# Substitutions in a minibinder against a Paracoccus H-type lectin domain

The target is an H-type lectin domain-containing protein from Paracoccus.

Target sequence: MLDAAQSPFSQKLIWAGDLQMIHGSGELFNHVDTGLPMWTGQGDRNVRVTVGFTAPFGEVPCVSLGLSGIDAAHDQNLRFRMEAVDVTAEGFVIEFVTWGDTHIARASVNWQALGEPPARASAGRQRKS

Starting binder: GRERKWYDFDETLSFTYDPDTDELTFDVTVEVYSEDDPDEPLKVDVDVDYDPDTGTLVQTIHVDDDGDMTITLITDFGGFYRRRR

The predicted pose of the binder on its target:
């Protein structure tokens, strides 16, 4: 049973030649409606979001991250960092970090994972059901 | 109270492998639009640093609006080309 702590990203699986790509997009966090620390807090703060790929890779993929939207206090200087960490064949973690008086209400991202598709079964093996 | 503003980001990342030098180079384009003027991009500066020993790509993005926005994106591009054990 999954807990609804974070909605999963929308994911699209694409095969091109011998490569597998998964494109993900969606909201990383929303701290406006709940009054959570990225919008209302001070000092060192972070959000970590675990991504499970809709299909695993055969080896650890390459992952790129990009922002698609930021909803933030505009009457201040804003400073934050975002990083892809703990990349495995099954998923990775997005870490979003801020500090000081930066206030960010919402953030949305795009990401891509690119790598080897899963190894096919040996001769005679049937496909997964 | 504190006012907030939405910013849309449109980023293109491309890379080129030079087989003569065995190096990856990156070209990054970032356009940013505020909700106040969605038809006119803000001034954006991007600095890209790739460390081939670690495979780490760091993008530093500076957006100039009412205040400054400084963003650091850290990703790992070495895993796909890493053939050693």
């Amino acid at each position: 049973m999954l807990d609804a702590a974070q909605s999963p990203f929308s994911q699209k699986l694409i095969w091109a030649g011998d490569l597998q790509m998964i494109h993900g997009s969606g909201e990383l966090f929303n701290h406006v409606d709940t009054g959570l620390p990225m919008w209302t807090g001070q000092g060192d703060r972070n959000v970590r979001v675990t991504v499970g790929f809709t299909a695993p890779f055969g080896e650890v993929p390459c992952v790129s991250l990009g922002l698609s939207g930021i909803d933030a206090a505009h009457d201040q200087n804003l400073r934050f960092r975002m990083e892809a960490v703990d990349v495995t064949a099954e998923g990775f973690v997005i870490e979003f970090v801020t500090w000081g008086d930066t206030h960010i209400a919402r953030a949305s991202v795009n990401w891509q994972a690119l790598g080897e598709p899963p190894a096919r079964a040996s001769a005679g093996r049937q496909r997964k059901s | 109270g504190r006012e907030r503003k939405w910013y849309d980001f449109d980023e293109t990342l491309s890379f080129t492998y030079d087989p003569d030098t065995d190096e990856l180079t990156f070209d990054v384009t970032v356009e940013v639009y505020s909700e106040d003027d969605p038809d006119e991009p803000l001034k954006v500066d991007v600095d890209v640093d790739y460390d081939p020993d670690t495979g780490t790509l760091v993008q530093t993005i500076h957006v100039d609006d009412d205040g400054d926005m400084t963003i650091t994106l850290i990703t790992d591009f070495g895993g796909f080309y890493r053939r050693r054990r």

Every structure and outcome here reflects how a prediction model sees the interface, and none is a laboratory measurement.

## 1. What does p.Phe9Ile/p.Ile71Phe do to the binder?

This variant is predicted to bind worse than the starting design, which remains the reference. In the binder's first strand, Ile9 still meets target Leu67 and Ser68 but loses the ring's reach to Gly69 and Ile70. In the fifth strand, Phe71 keeps isoleucine's partners, target Leu67 and Phe80. The shorter reach may matter, but neither substitution is isolated.

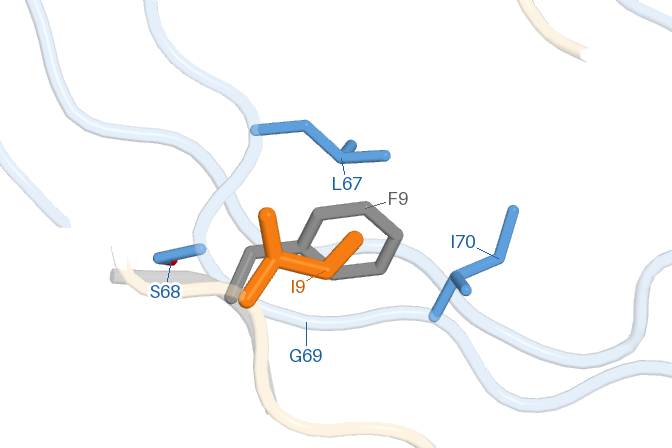
The p.Phe9Ile substitution, old side chain in gray and new in orange, with target Leu67, Ser68, Gly69 and Ile70 in blue. Only one of the repeated predictions is pictured each time, with dashes for its possible hydrogen bonds; some don't hold up in repeat predictions, and the text doesn't count them.

## 2. How does p.Gln59Lys fare in the fourth strand?

Predicted affinity is about unchanged, so the reference stays. Binder Gln59 has no consistent partner, whereas lysine hydrogen-bonds to the backbone of target Leu65. Elsewhere, binder Asp66 loses its bond to target His74, so gains and losses may cancel.

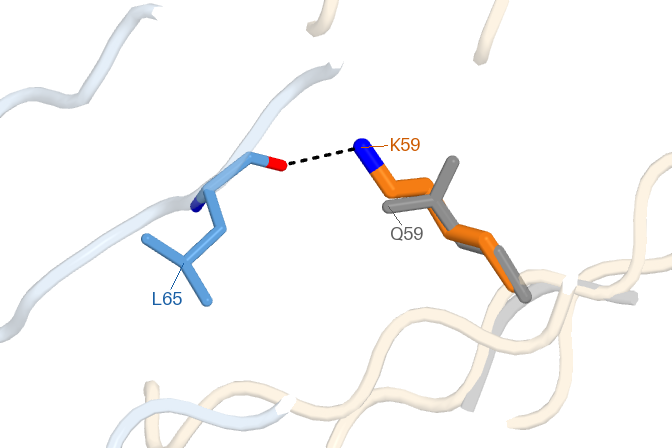
The p.Lys59 side chain from p.Gln59Lys near target Leu65.

## 3. What follows from p.Lys5Tyr/p.Thr75Leu?

The modelled interaction gets much weaker, and the pair is dropped. Binder Tyr5, like lysine, bonds through its backbone to target Ala72 and rests against His74. In the fifth strand, Leu75 trades threonine's contact with target Ser64 for Cys62, while binder Asp68 loses its backbone bond to target Asn77. Leucine may fit poorly, though tyrosine could also contribute.

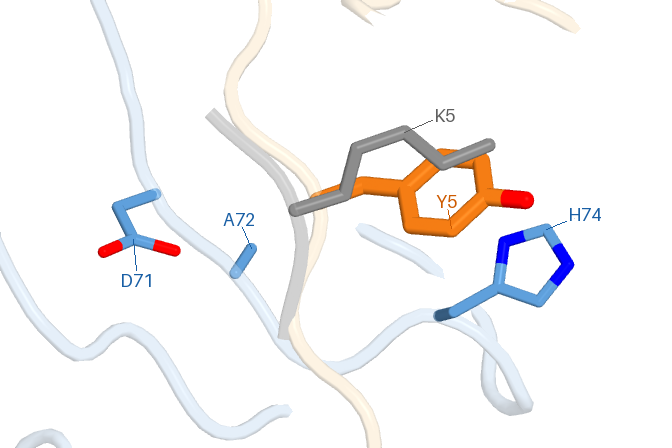
The p.Lys5Tyr substitution beside target Asp71, Ala72 and His74.

## 4. Where does p.Glu3Ser/p.Phe9Tyr leave the design?

It underperforms badly in silico and is set aside. Ser3, in the binder's opening loop, preserves a hydrogen bond to target His74. Tyr9 loses target Gly69, and binder Met69 and Ile71 part from target Phe80 and Leu67, respectively. The added hydroxyl may disturb this nonpolar cluster.

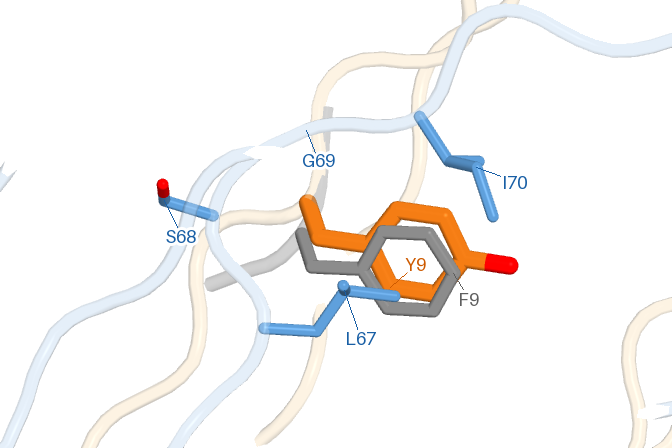
The p.Phe9Tyr substitution against target Leu67 through Ile70.

## 5. And p.Phe9Tyr/p.Phe80Asn?

This pair is also predicted to be very damaging and is discarded. Tyr9 again loses target Gly69. In the binder's closing loop, the small, polar Asn80 touches target Val60 instead of covering Cys62 and Gly115, and binder Thr70 loses its backbone bond to target Phe80. Tyr9 is suspect in both variants, but is never tested alone.

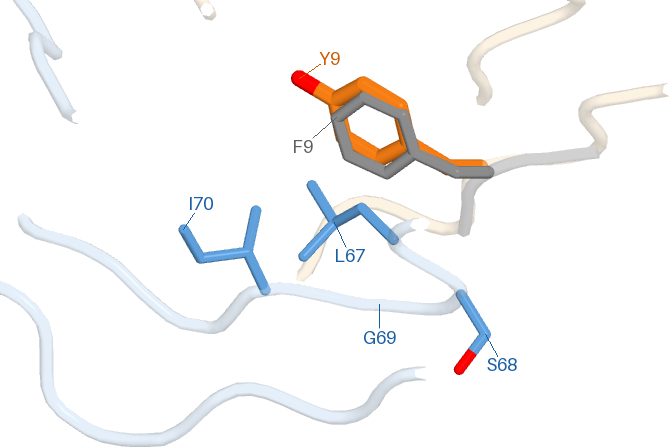
The p.Phe9Tyr substitution in this variant, with target Leu67 through Ile70.

## 6. What happens with p.Arg2Tyr in the opening loop?

Predicted affinity decreases, so arginine stays. Tyrosine still lies against target Trp39, Ala73 and His103 and bonds to the histidine, but arginine's hydrogen bond to the Trp39 backbone disappears. A long, flexible donor probably suits this spot better than a rigid ring.

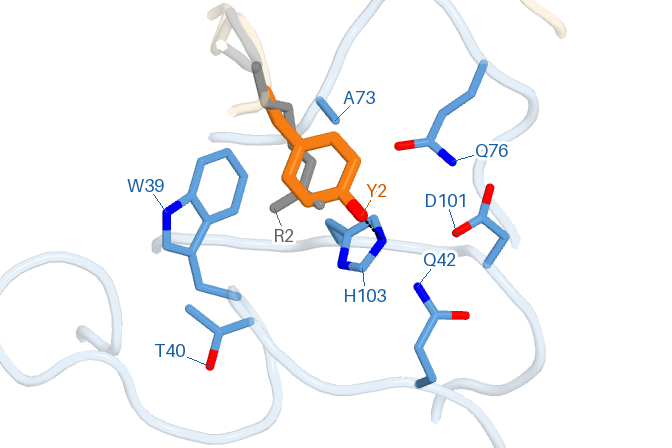
The p.Arg2Tyr substitution among target residues including Trp39, Ala73 and His103.

## 7. How does the fifth strand respond to p.Ile74Lys/p.Thr75Leu?

The variant is predicted to bind far worse and is not kept. Binder Lys74 forms a salt bridge with target Glu83, but gives up isoleucine's packing against Arg81 and Glu83 and its backbone bond to Met82. Binder Leu75 only grazes target Ser64. The charge pair apparently cannot make up for disrupted strand pairing, whichever substitution causes it.

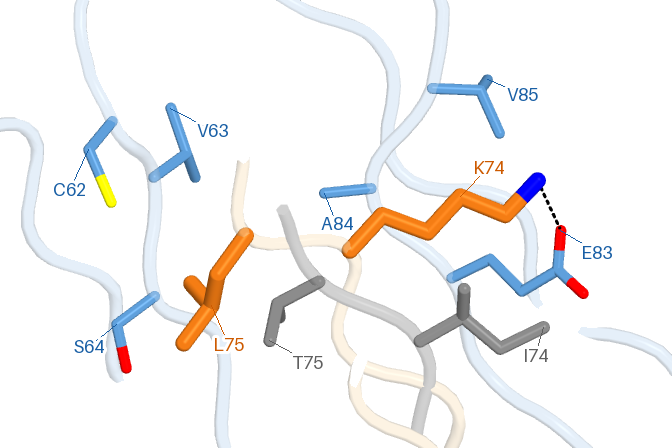
The p.Ile74Lys/p.Thr75Leu pair, with the old binder overlaid on the new pose, near target Cys62 to Ser64 and Glu83 to Val85.

## 8. What does p.Leu73Ile change?

The modelled interaction gets stronger, and this variant becomes the reference. Binder Ile73 retains leucine's contact with target Met82 and adds Leu65. Branching close to the backbone suits strands, and here it probably also fits the nonpolar surface more closely.

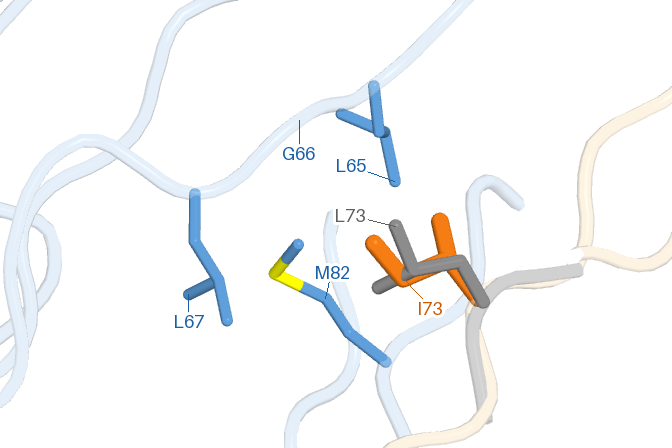
The p.Leu73Ile substitution beside target Leu65, Gly66, Leu67 and Met82.

## 9. What comes of p.Gly67Tyr, just before the fifth strand?

It is predicted to be tolerated without benefit, so the reference stands. Binder Gly67 only brushes target Gln76 and Asn77, while tyrosine lies against both and Asp75. Covering this polar loop with a ring seems to earn little.

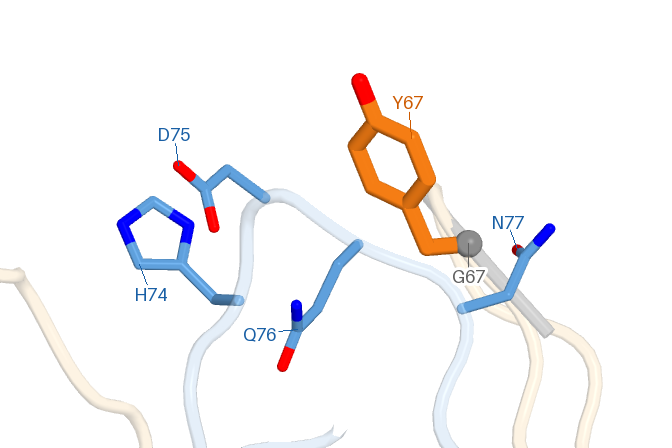
The p.Gly67Tyr substitution along target His74 to Asn77.

## 10. How about p.Asp68Ser, next door?

Predicted binding hardly moves, and aspartate stays. Binder Ser68 preserves the backbone bonds to target Asn77 and Leu78 and adds a side-chain bond to Asn77. Binder Met69 slips away from target Phe80, perhaps offsetting that gain.

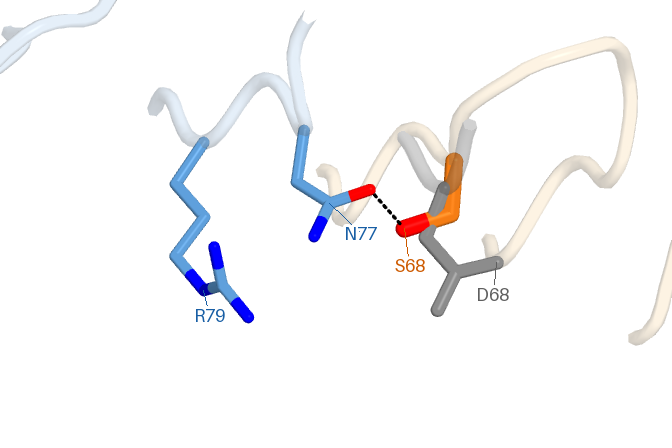
The p.Asp68Ser substitution near target Asn77 and Arg79.

## 11. And p.Asp68His at the same position?

This variant also matches the reference in silico and is not adopted. The backbone bonds to target Asn77 and Leu78 survive, while contacts around target His74 reshuffle. With three different side chains performing alike, binder position 68 probably contributes mainly through its backbone.

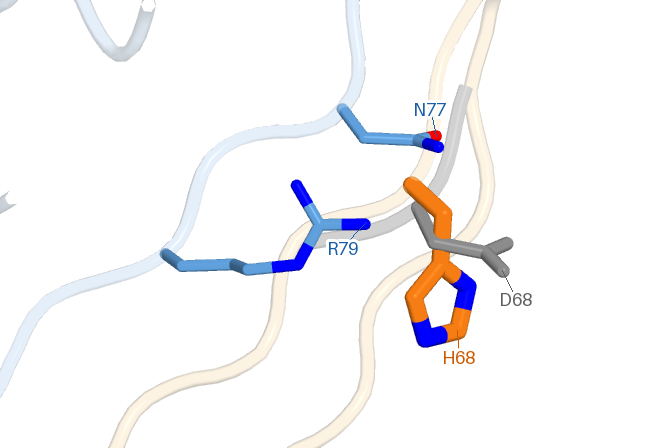
The p.Asp68His substitution near target Asn77 and Arg79.

## 12. What is the effect of p.Phe9Trp/p.Ile71Val?

Predicted affinity falls, and the reference holds. Binder Trp9 keeps target Leu67, Ser68 and Ile70 and adds Gly69, while the smaller Val71 still meets target Leu67 and Phe80. The contacts do not explain the decline, and either substitution could be responsible.

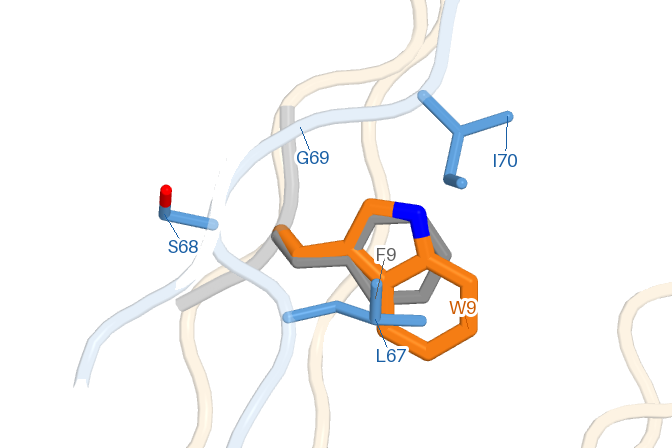
The p.Phe9Trp substitution against target Leu67 through Ile70.

## 13. What does p.Arg82Ile do in the binder's tail?

It is predicted to be severely damaging, so arginine remains. Neither side chain touches the target consistently. Binder Met69 and Thr75 lose target Phe80 and Leu65, respectively, but these small shifts hardly account for the result. An indirect effect on the fold or pose is possible.

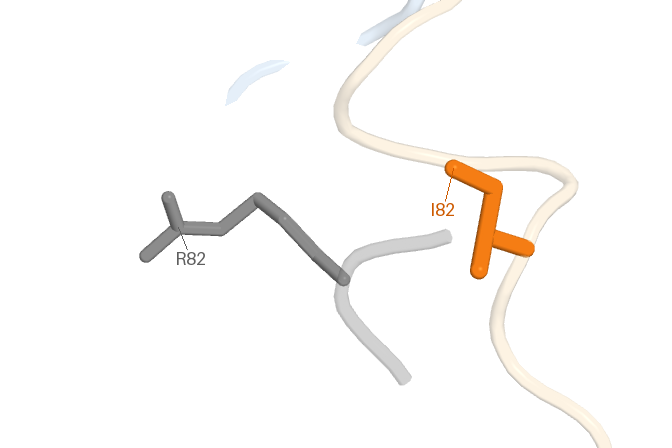
The p.Arg82Ile substitution, with the old binder overlaid on the new pose and no target residue near enough to show.

## 14. How does p.Phe77Trp compare?

It outperforms the reference in silico and takes its place, carrying Ile73 forward. In the loop after the binder's fifth strand, phenylalanine touches target Cys62 and Ser64, and tryptophan only Cys62. The larger ring might cover the cysteine better, but the contacts leave the gain unexplained.

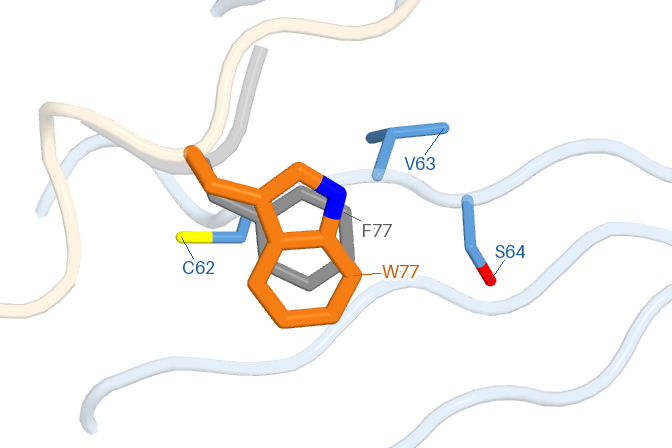
The p.Phe77Trp substitution beside target Cys62, Val63 and Ser64.

## 15. What does p.Phe15Tyr/p.Gly67Tyr bring?

The modelled interaction stays about the same, and neither substitution is kept here. Tyr15, in the binder's first strand, meets target Leu114 just as phenylalanine does. Binder Tyr67 spreads across target His74 to Asn77, again without evident reward.

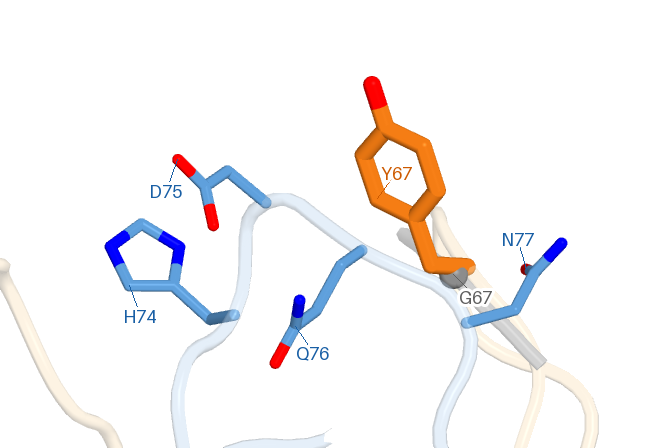
The p.Gly67Tyr substitution in this pair, along target His74 to Asn77.

## 16. What about p.Gly67Tyr alone, with Trp77 in place?

Predicted affinity is again level, and the reference is unchanged. Tyrosine replaces glycine's glancing touch with contacts to target Asp75, Gln76 and Asn77. More contact need not mean better predicted binding.

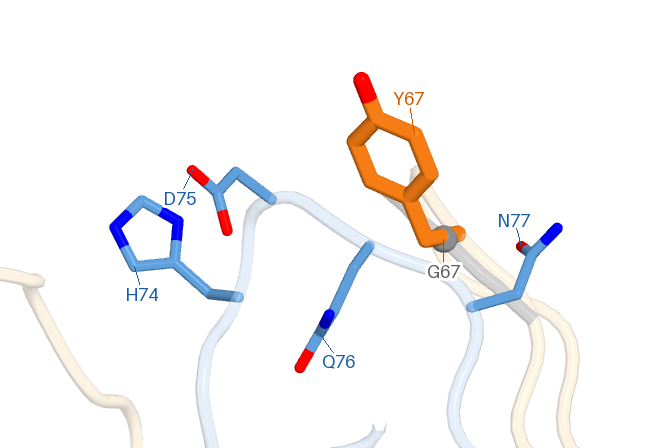
The lone p.Gly67Tyr substitution beside target His74 to Asn77.

## 17. How does the first strand take p.Arg4Phe?

The variant is predicted to bind worse and is dropped. Phenylalanine keeps target Val32, Trp39 and Asp71 as neighbours, adds Ala72, and removes a positive charge near Arg106. However, it forfeits the salt bridge to target Asp71, which seems to outweigh those gains.

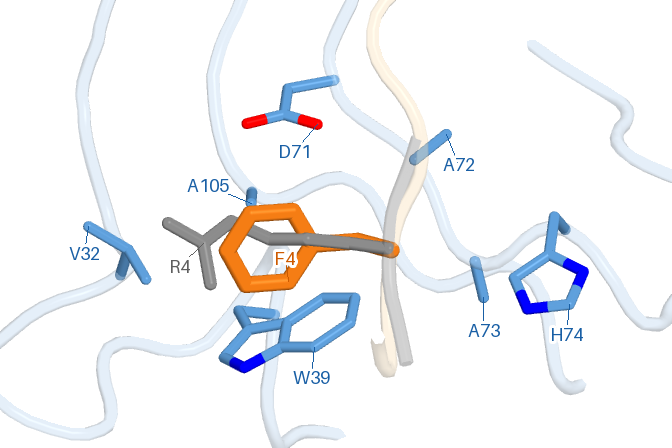
The p.Arg4Phe substitution among target residues including Val32, Trp39, Asp71 and Ala72.

## 18. What results from p.Gly67Tyr/p.Thr75Ser?

The pair is predicted to be advantageous and becomes the reference. Binder Tyr67 makes its familiar loop contacts. Ser75 gives up threonine's packing against target Val63 and Leu65, keeps Ser64, and hydrogen-bonds to the Leu65 backbone. Binder Asp76 now pairs with the backbone of target Val63, Ile73 reaches target Leu67, and Gln59 bonds to the target Leu65 backbone.

Since Tyr67 alone is neutral on the same reference, serine probably supplies the gain, although the two may cooperate. Losing a methyl group may let the strands settle closer, consistent with the poor showing of both Leu75 variants.

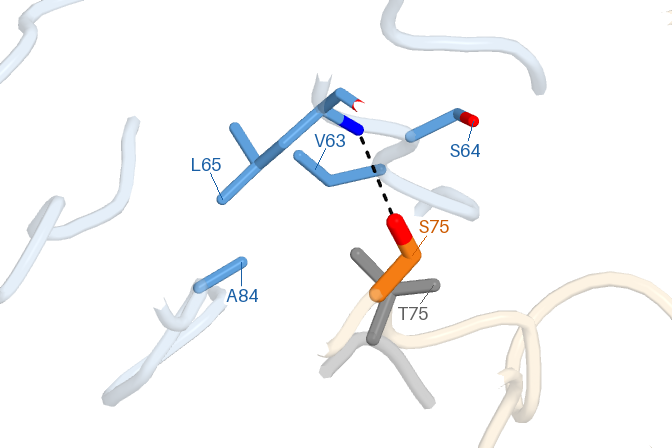
The p.Thr75Ser substitution beside target Val63, Ser64, Leu65 and Ala84.

## What does this target want from a binder?

The best design overall carries p.Gly67Tyr/p.Leu73Ile/p.Thr75Ser/p.Phe77Trp. It has a confidently modelled interface and is predicted to bind far better than the start.

Final binder: GRERKWYDFDETLSFTYDPDTDELTFDVTVEVYSEDDPDEPLKVDVDVDYDPDTGTLVQTIHVDDDYDMTITIISDWGGFYRRRR

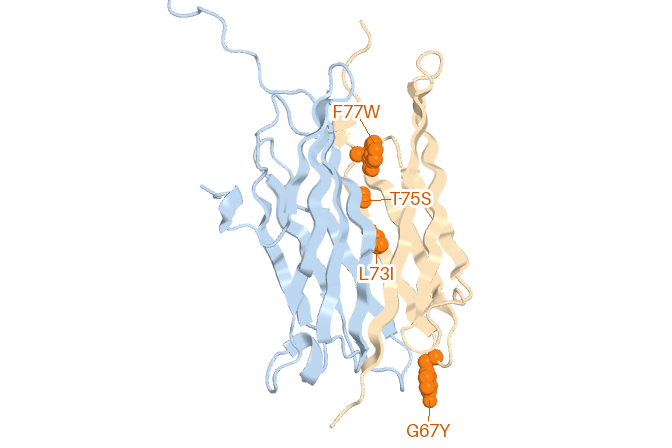
The final complex, with the target in pale blue, the binder in pale orange and the changed side chains as orange spheres.

The predictions favor two binder strands paired with the target's backbone: residues 5, 7 and 9 along target Ala72, Ile70 and Ser68, and residues 68 to 74 along target Leu78 to Ala84. Between them, binder Phe9, Ile71 and Ile73 cover a nonpolar patch including target Leu65, Leu67, Phe80 and Met82.

At one end, they favor binder Arg2 bonding to the target Trp39 backbone and Arg4 pairing with target Asp71. At the other, they favor a small hydroxyl side chain at binder position 75 and tryptophan at 77, near target Cys62. Binder positions 59, 67 and 68 accept the alternatives tried.

The predictions argue against aromatic replacements for binder Arg2 or Arg4, and against isoleucine in place of Arg82. Replacing binder Phe9, Ile71, Ile74 or Phe80, or putting leucine at 75, also looks risky, though that evidence comes only from paired substitutions.